The target was an OsmC family peroxiredoxin from Planococcaceae.

Target sequence: MKFTMKEEGYDVTTAFGTIPVNGNEETGFKPGELLVASIVVCSASVLRKVLEKMRMPADEVLVDVRSVERDEENGNRFSSIHFHLTIIGDAVKEERLEKAVEVATKNCAMIQTVKDVIDIQKTYEWQPSKKD

Starting nanobody, numbered sequentially along its chain: QVQLQESGGGLVQAGGSLRLSCAASGSTEIFFYSGWYRQAPGKQRELLASIFNDIVTEYADSVKDRFTISRDNAKNTVYLQINSLKPEDTAVYYCNSGPIDYSFREDDYWGQGTQVTVSS

Predicted complex (target, then binder):
Amino acid sequence: MKFTMKEEGYDVTTAFGTIPVNGNEETGFKPGELLVASIVVCSASVLRKVLEKMRMPADEVLVDVRSVERDEENGNRFSSIHFHLTIIGDAVKEERLEKAVEVATKNCAMIQTVKDVIDIQKTYEWQPSKKD
Amino acid sequence: QVQLQESGGGLVQAGGSLRLSCAASGSTEIFFYSGWYRQAPGKQRELLASIFNDIVTEYADSVKDRFTISRDNAKNTVYLQINSLKPEDTAVYYCNSGPIDYSFREDDYWGQGTQVTVSS
Repeated sequence: MKFTMKEEGYDVTTAFGTIPVNGNEETGFKPGELLVASIVVCSASVLRKVLEKMRMPADEVLVDVRSVERDEENGNRFSSIHFHLTIIGDAVKEERLEKAVEVATKNCAMIQTVKDVIDIQKTYEWQPSKKD
Repeated sequence: QVQLQESGGGLVQAGGSLRLSCAASGSTEIFFYSGWYRQAPGKQRELLASIFNDIVTEYADSVKDRFTISRDNAKNTVYLQINSLKPEDTAVYYCNSGPIDYSFREDDYWGQGTQVTVSS
């Protein structure tokens, strides 16, 4: 990774591309939002893979971050993150979702990295395939 | 580099049993997901059983009462016990395994297969 100092924050260059990272949401991505995004995207993407391998592929997995809490007495670190997964598809067997989510959590590297510091609360619900 | 090696196939009489083994070399993390498949001549490859960590096992309806998937993490090996074998179970049996991550790459590894032949 390569970091270029800017007037505000840094440009971060990876193999894929360059993104601006700073505290000004008009000109860059906030570090805290990138952390939350990395956790949520990892968890949802692992769940999609688990569902596919369990032969109940979802049509769609929607994600909603319900709450983010901080610990002001420890440098405003994240203390808890609650996100909700809406799993859509007729191929999904609702009675198997608890196990699928358990497998996904166990195999999500981002959740496992932060679990001893941040309380990660996942909730989920199932919906049938959308009609056109 | 991960390599998968199946063993335990062979010729067996109808009603018999075999225990197929799939041993991995390299990283043990590739056993978060493991599956057993078979392919008979002129037919499509068929998923028979899957195992996810020690949490979930799943079976195709055609084999759920006769086949059992299991794993031994200490030996880095996945097993398929195949009981009450019928001539229609004759096929090449394959294992696959790979990490479960959010990557959309096809990172699953496949063995070379082991022949199971069931005589009447």

All structures were modelled, and every effect on binding was predicted from those models rather than measured.

The first design combined Phe32Thr in CDR1 with Arg105Asn in CDR3 and was predicted to strengthen binding. Thr32 lay against target Asn107, as the phenylalanine had, and position 105 made no lasting contact in either form. Removing a positive charge may have suited this lysine-rich site, but the contacts did not explain the gain. Both replacements were carried forward.

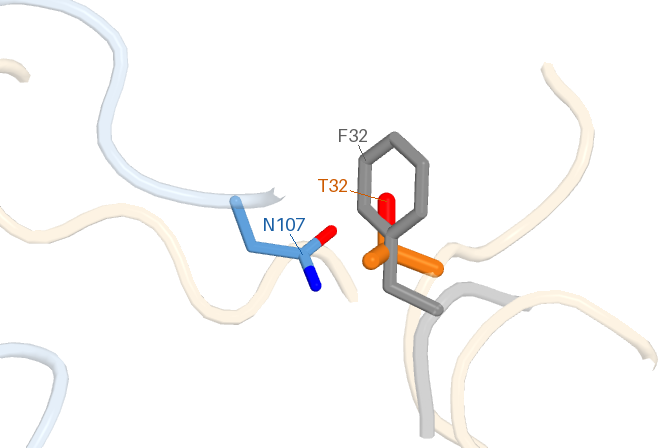
Phe32Thr beside target Asn107, with the old side chain gray, the new one orange and the target blue. The close-ups each come from a single predicted structure, whose polar contacts are dashed; some don't hold up in repeat predictions, and the text doesn't count them.

With Tyr33Glu, Asn53Ser and Glu58Gln, the modelled interface deteriorated sharply, and the nanobody could not be placed reliably. Tyr33 had rested on target Lys53, Asn53 had hydrogen-bonded to target Asn107, and Glu58 had formed a salt bridge with target Arg96. Neutral glutamine cannot form that bridge, and serine may have been too short for the hydrogen bond.

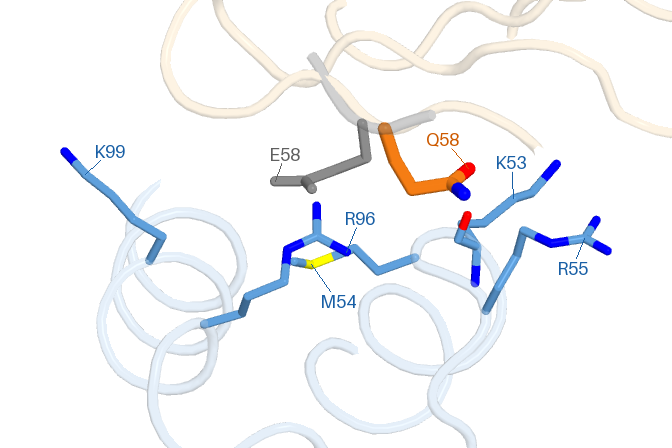
Glu58Gln with target Lys53, Met54, Arg55, Arg96 and Lys99.

Phe52Thr with Ile100Met gave a much poorer predicted binder than the best design so far. The Phe52 ring had covered target Val50, Lys53, Met54 and Val103, while Ile100 had touched target Lys49, Val50 and Asn107. No convincing pose emerged, perhaps because small, polar threonine could not cover the ring's largely hydrophobic patch.

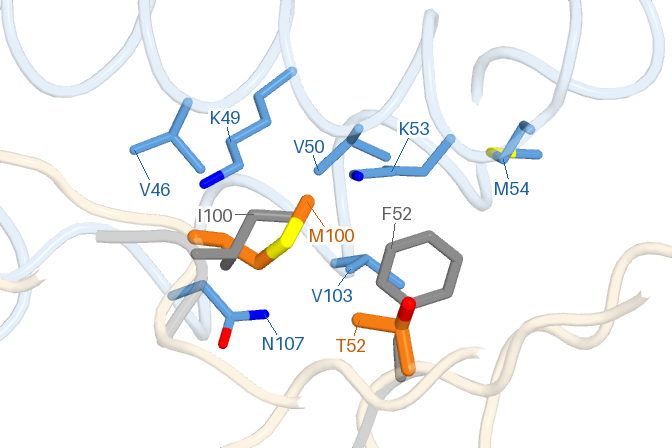
Phe52Thr and Ile100Met with target Lys49, Val50, Lys53, Met54, Val103 and Asn107.

Phe52Tyr, Asn53Arg and Tyr59Arg, all in CDR2, were predicted to weaken binding greatly and left the pose uncertain. Tyrosine added a hydroxyl to a ring in mostly nonpolar surroundings. One arginine displaced the hydrogen-bond partner of target Asn107, and the other replaced a tyrosine that had grazed target Arg55, so charge repulsion may also have contributed.

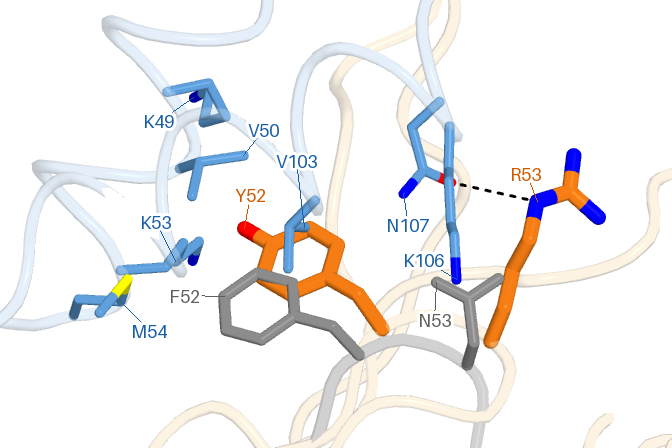
Phe52Tyr and Asn53Arg with target Val50, Lys53, Met54, Val103, Lys106 and Asn107.

The design carrying Tyr33Arg and Asp101Gly was a poorer predicted binder. Arg33 still lay against target Lys53 but brought two positive charges together, probably at a cost. In CDR3, Asp101 had hydrogen-bonded to the backbone of target Ala109, whereas Gly101 bonded through its own backbone to target Lys49.

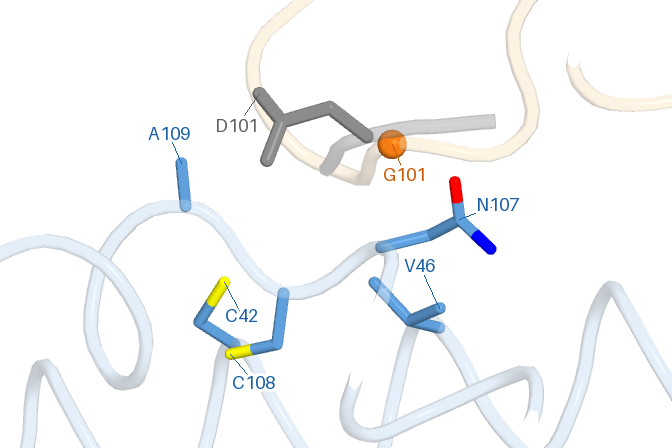
Asp101Gly with target Cys42, Val46, Asn107, Cys108 and Ala109.

When Tyr33Phe was paired with Asp108Asn, the modelled interface deteriorated. Phe33 preserved the packing against target Lys53. However, Asp108 in CDR3 had formed salt bridges with target Lys49 and Lys53, and the neutral asparagine only brushed the latter. The lost charge seemed the likelier cause, though neither replacement was tested alone.

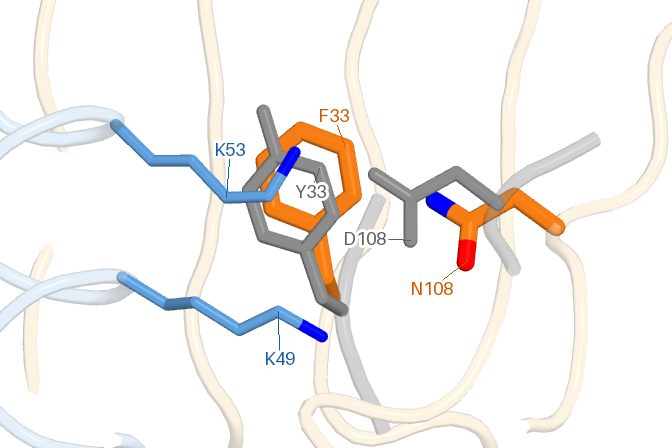
Tyr33Phe and Asp108Asn with target Lys49 and Lys53.

Phe52Gly, Asp101Pro and Ser103Ala produced a far poorer predicted binder, with no dependable pose. Glycine left no side chain for the hydrophobic patch, and proline could not reproduce the hydrogen bond from Asp101 to target Ala109. Both could also have altered loop shape. Ser103 had only skimmed target Cys42, Ala109 and Met110.

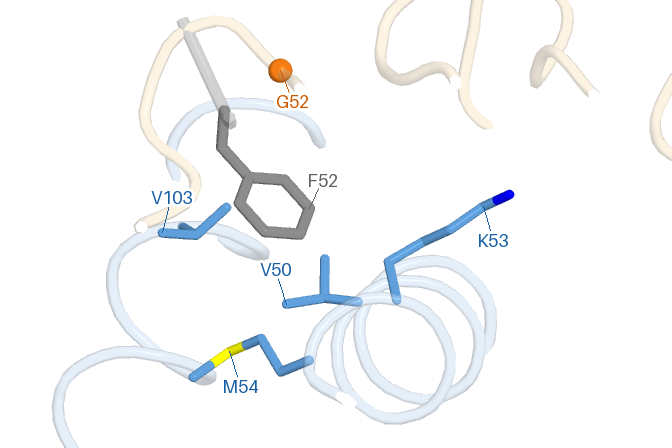
Phe52Gly with target Val50, Lys53, Met54 and Val103.

Together, Phe52Val and Asp101Glu were predicted to weaken binding. The pose was too uncertain to show new contacts. Valine kept the hydrophobic character but probably lacked the ring's reach across target Met54 and Val103, while the longer glutamate may have fitted the backbone of target Ala109 less well.

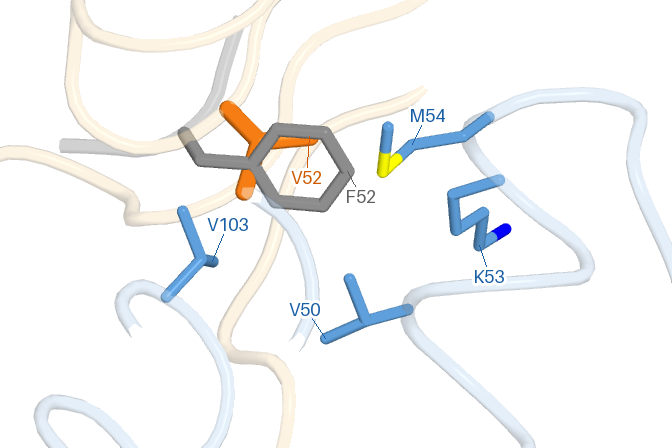
Phe52Val with target Val50, Lys53, Met54 and Val103.

After Tyr59Arg, Asn96Thr and Ser103Lys, the modelled interface deteriorated and the nanobody shifted. Thr96 lost the hydrogen bond that asparagine had made to target Lys53, Arg59 lost a light contact with target Arg55, and Lys103 just reached target Lys49. Two added positive charges may have been unwelcome on this basic surface.

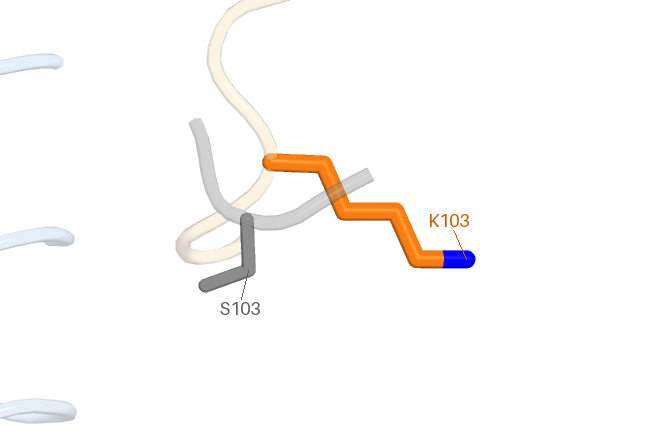
Ser103Lys, with the old binder laid onto the new pose and no target residue near enough to draw.

Combining Phe52Tyr with Ser103Met was predicted to weaken binding severely, and no reliable placement was found. This repeated the result of the earlier tyrosine design, suggesting that the patch around target Met54 and Val103 tolerated a hydroxyl poorly. The bulkier methionine, replacing a serine near target Cys42 and Met110, could also have contributed.

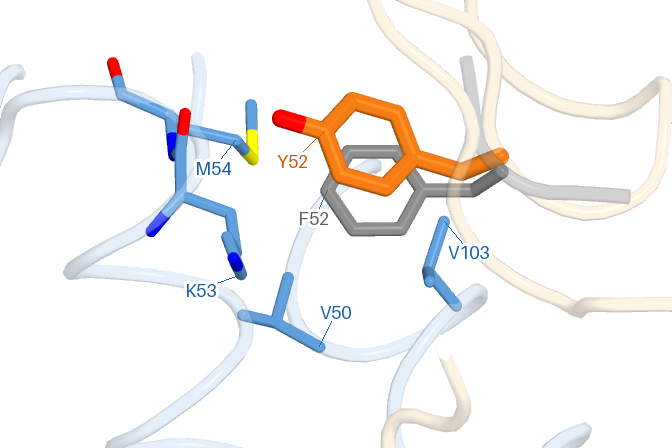
Phe52Tyr with target Val50, Lys53, Met54 and Val103.

Ile100Glu and Glu106Trp in CDR3 made a much poorer predicted binder whose pose was unresolved. Glutamate put a charge where isoleucine had packed against target Val50, Lys49 and Asn107, and tryptophan removed a charge that had lain just within reach of that lysine. The pair probably mismatched the local chemistry.

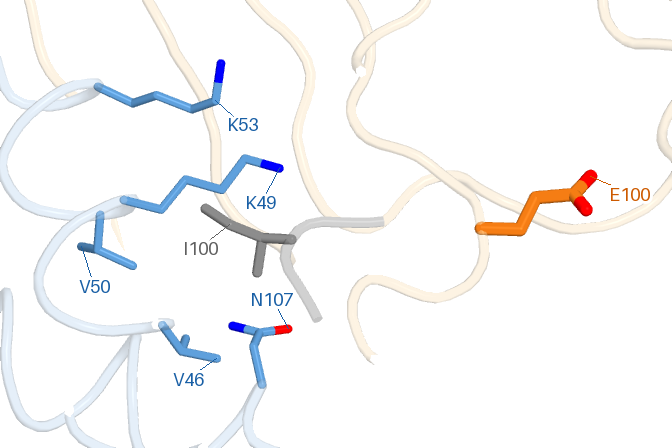
Ile100Glu, laid onto the earlier design's pose, with target Val46, Lys49, Val50, Lys53 and Asn107.

With Tyr33Ser, Phe52Leu and Phe104Leu, the modelled interface deteriorated. Ser33 stayed against target Lys53 and gained a hydrogen bond to it. Leu52 retained target Lys53 and Val103 but lost Val50 and Met54, so it appeared to be only a partial substitute for the ring. Leu104 gave up faint contacts with target Ala109 and Met110.

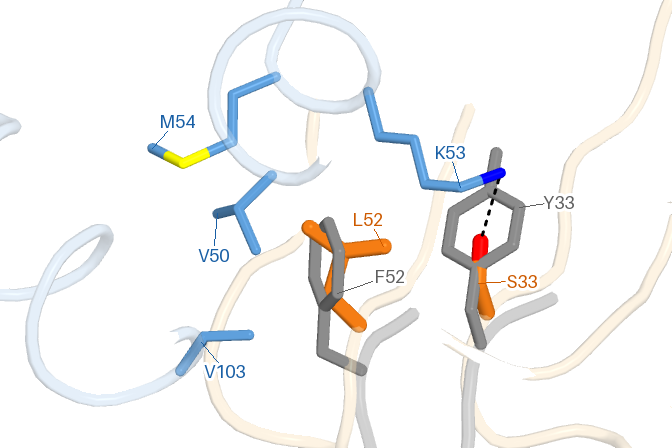
Phe52Leu and Tyr33Ser with target Val50, Lys53, Met54 and Val103.

Ile30Glu, Gly98Ala and Tyr102Ala gave a better predicted binder. Position 30 had no steady contact before or after, and Ala98 newly grazed target Lys53. Position 102 exchanged packing on target Ser45 for light contacts with Cys42 and Val46. In CDR2, Asp54 gained a salt bridge to target Lys106 and Ile55 gained packing on target Glu102 and Val103, although some contacts elsewhere were lost. Removing the bulky tyrosine may have let the loops settle differently, but no replacement was isolated. This became the best design so far.

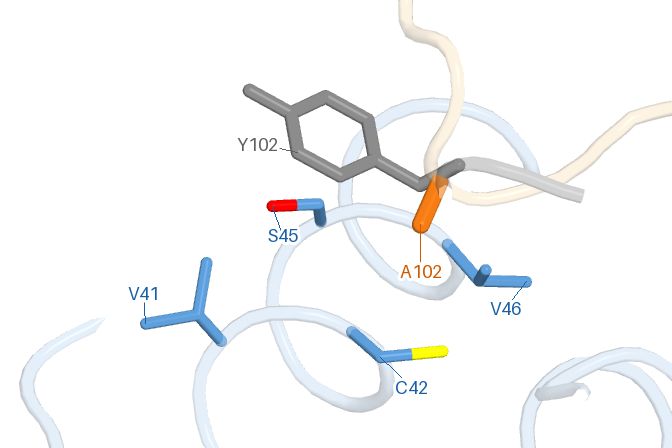
Tyr102Ala with target Val41, Cys42, Ser45 and Val46.

On that background, Phe52Ile, Asn53Ile and Phe104Ala were predicted to weaken binding greatly. Ile52 held target Lys53 but lost Met54 and Val103. Ile53 touched target Val103, but its nonpolar side chain could not keep the hydrogen bond to target Asn107. The bond from binder Thr32 to that asparagine also disappeared, as did the Asp54 salt bridge. Position 104 had no steady contact either way, which pointed to the CDR2 replacements.

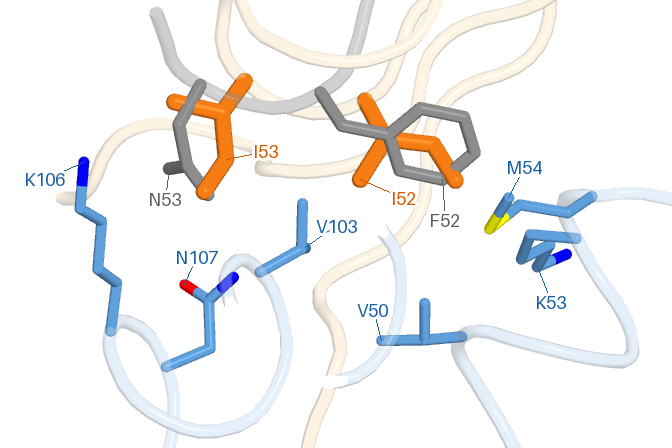
Phe52Ile and Asn53Ile with target Val50, Lys53, Met54, Val103, Lys106 and Asn107.

When Thr32Phe restored the original ring alongside Pro99Leu, the modelled interface improved. Phe32 gave up threonine's hydrogen bond to target Asn107 but packed against that residue and target Val50 and Lys53. Leu99 made no steady contact, like the proline before it, yet may have freed CDR3 to rearrange. Binder Phe104 now lay on target Val41 and Cys42, and binder Glu106 formed a salt bridge with target Lys53, although Asp54 lost its bridge to target Lys106. Both replacements were kept.

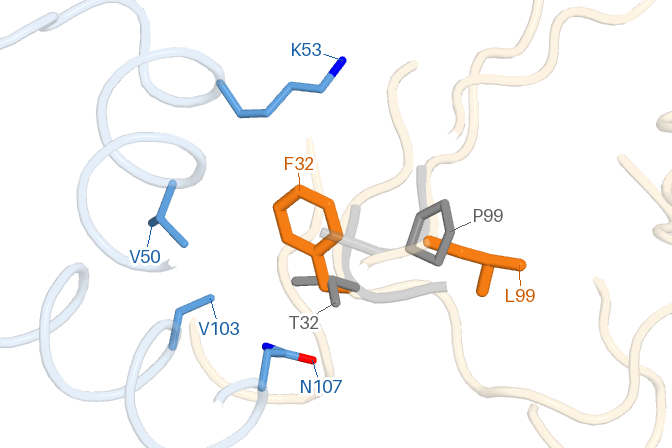
Thr32Phe and Pro99Leu with target Val50, Lys53, Val103 and Asn107.

That design was the best overall, a far better predicted binder than the start, with a confidently modelled interface. Its net replacements were Ile30Glu, Gly98Ala, Pro99Leu, Tyr102Ala and Arg105Asn.

Final sequence: QVQLQESGGGLVQAGGSLRLSCAASGSTEEFFYSGWYRQAPGKQRELLASIFNDIVTEYADSVKDRFTISRDNAKNTVYLQINSLKPEDTAVYYCNSALIDASFNEDDYWGQGTQVTVSS

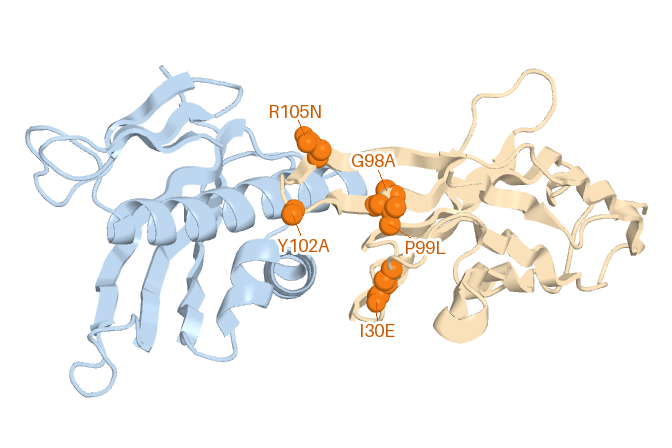
The final complex, with the target pale blue, the binder pale orange and side chains differing from the start as orange spheres.

The predictions favored a hydrophobic centre with acidic residues around it, although replacements always came in groups, so individual roles remained inferences. The centre comprised binder Phe52 on target Lys53, Met54 and Val103, Phe32 on target Val50, Tyr33 on target Lys53, Ile55 on target Val103, Ile100 on target Val46 and Lys49, and Phe104 on target Val41 and Cys42. Binder Asn53 supplied a hydrogen bond to target Asn107, Glu58 paired with target Arg96, and Glu106 and Asp108 paired with target Lys53. A small alanine sufficed at binder position 102. The predictions disfavored designs that shrank Phe52 or gave it a hydroxyl, replaced Tyr33, Asn53, Ile100 or Asp101, neutralized the salt-bridging acids, or added positive charge near the target's lysines and arginines.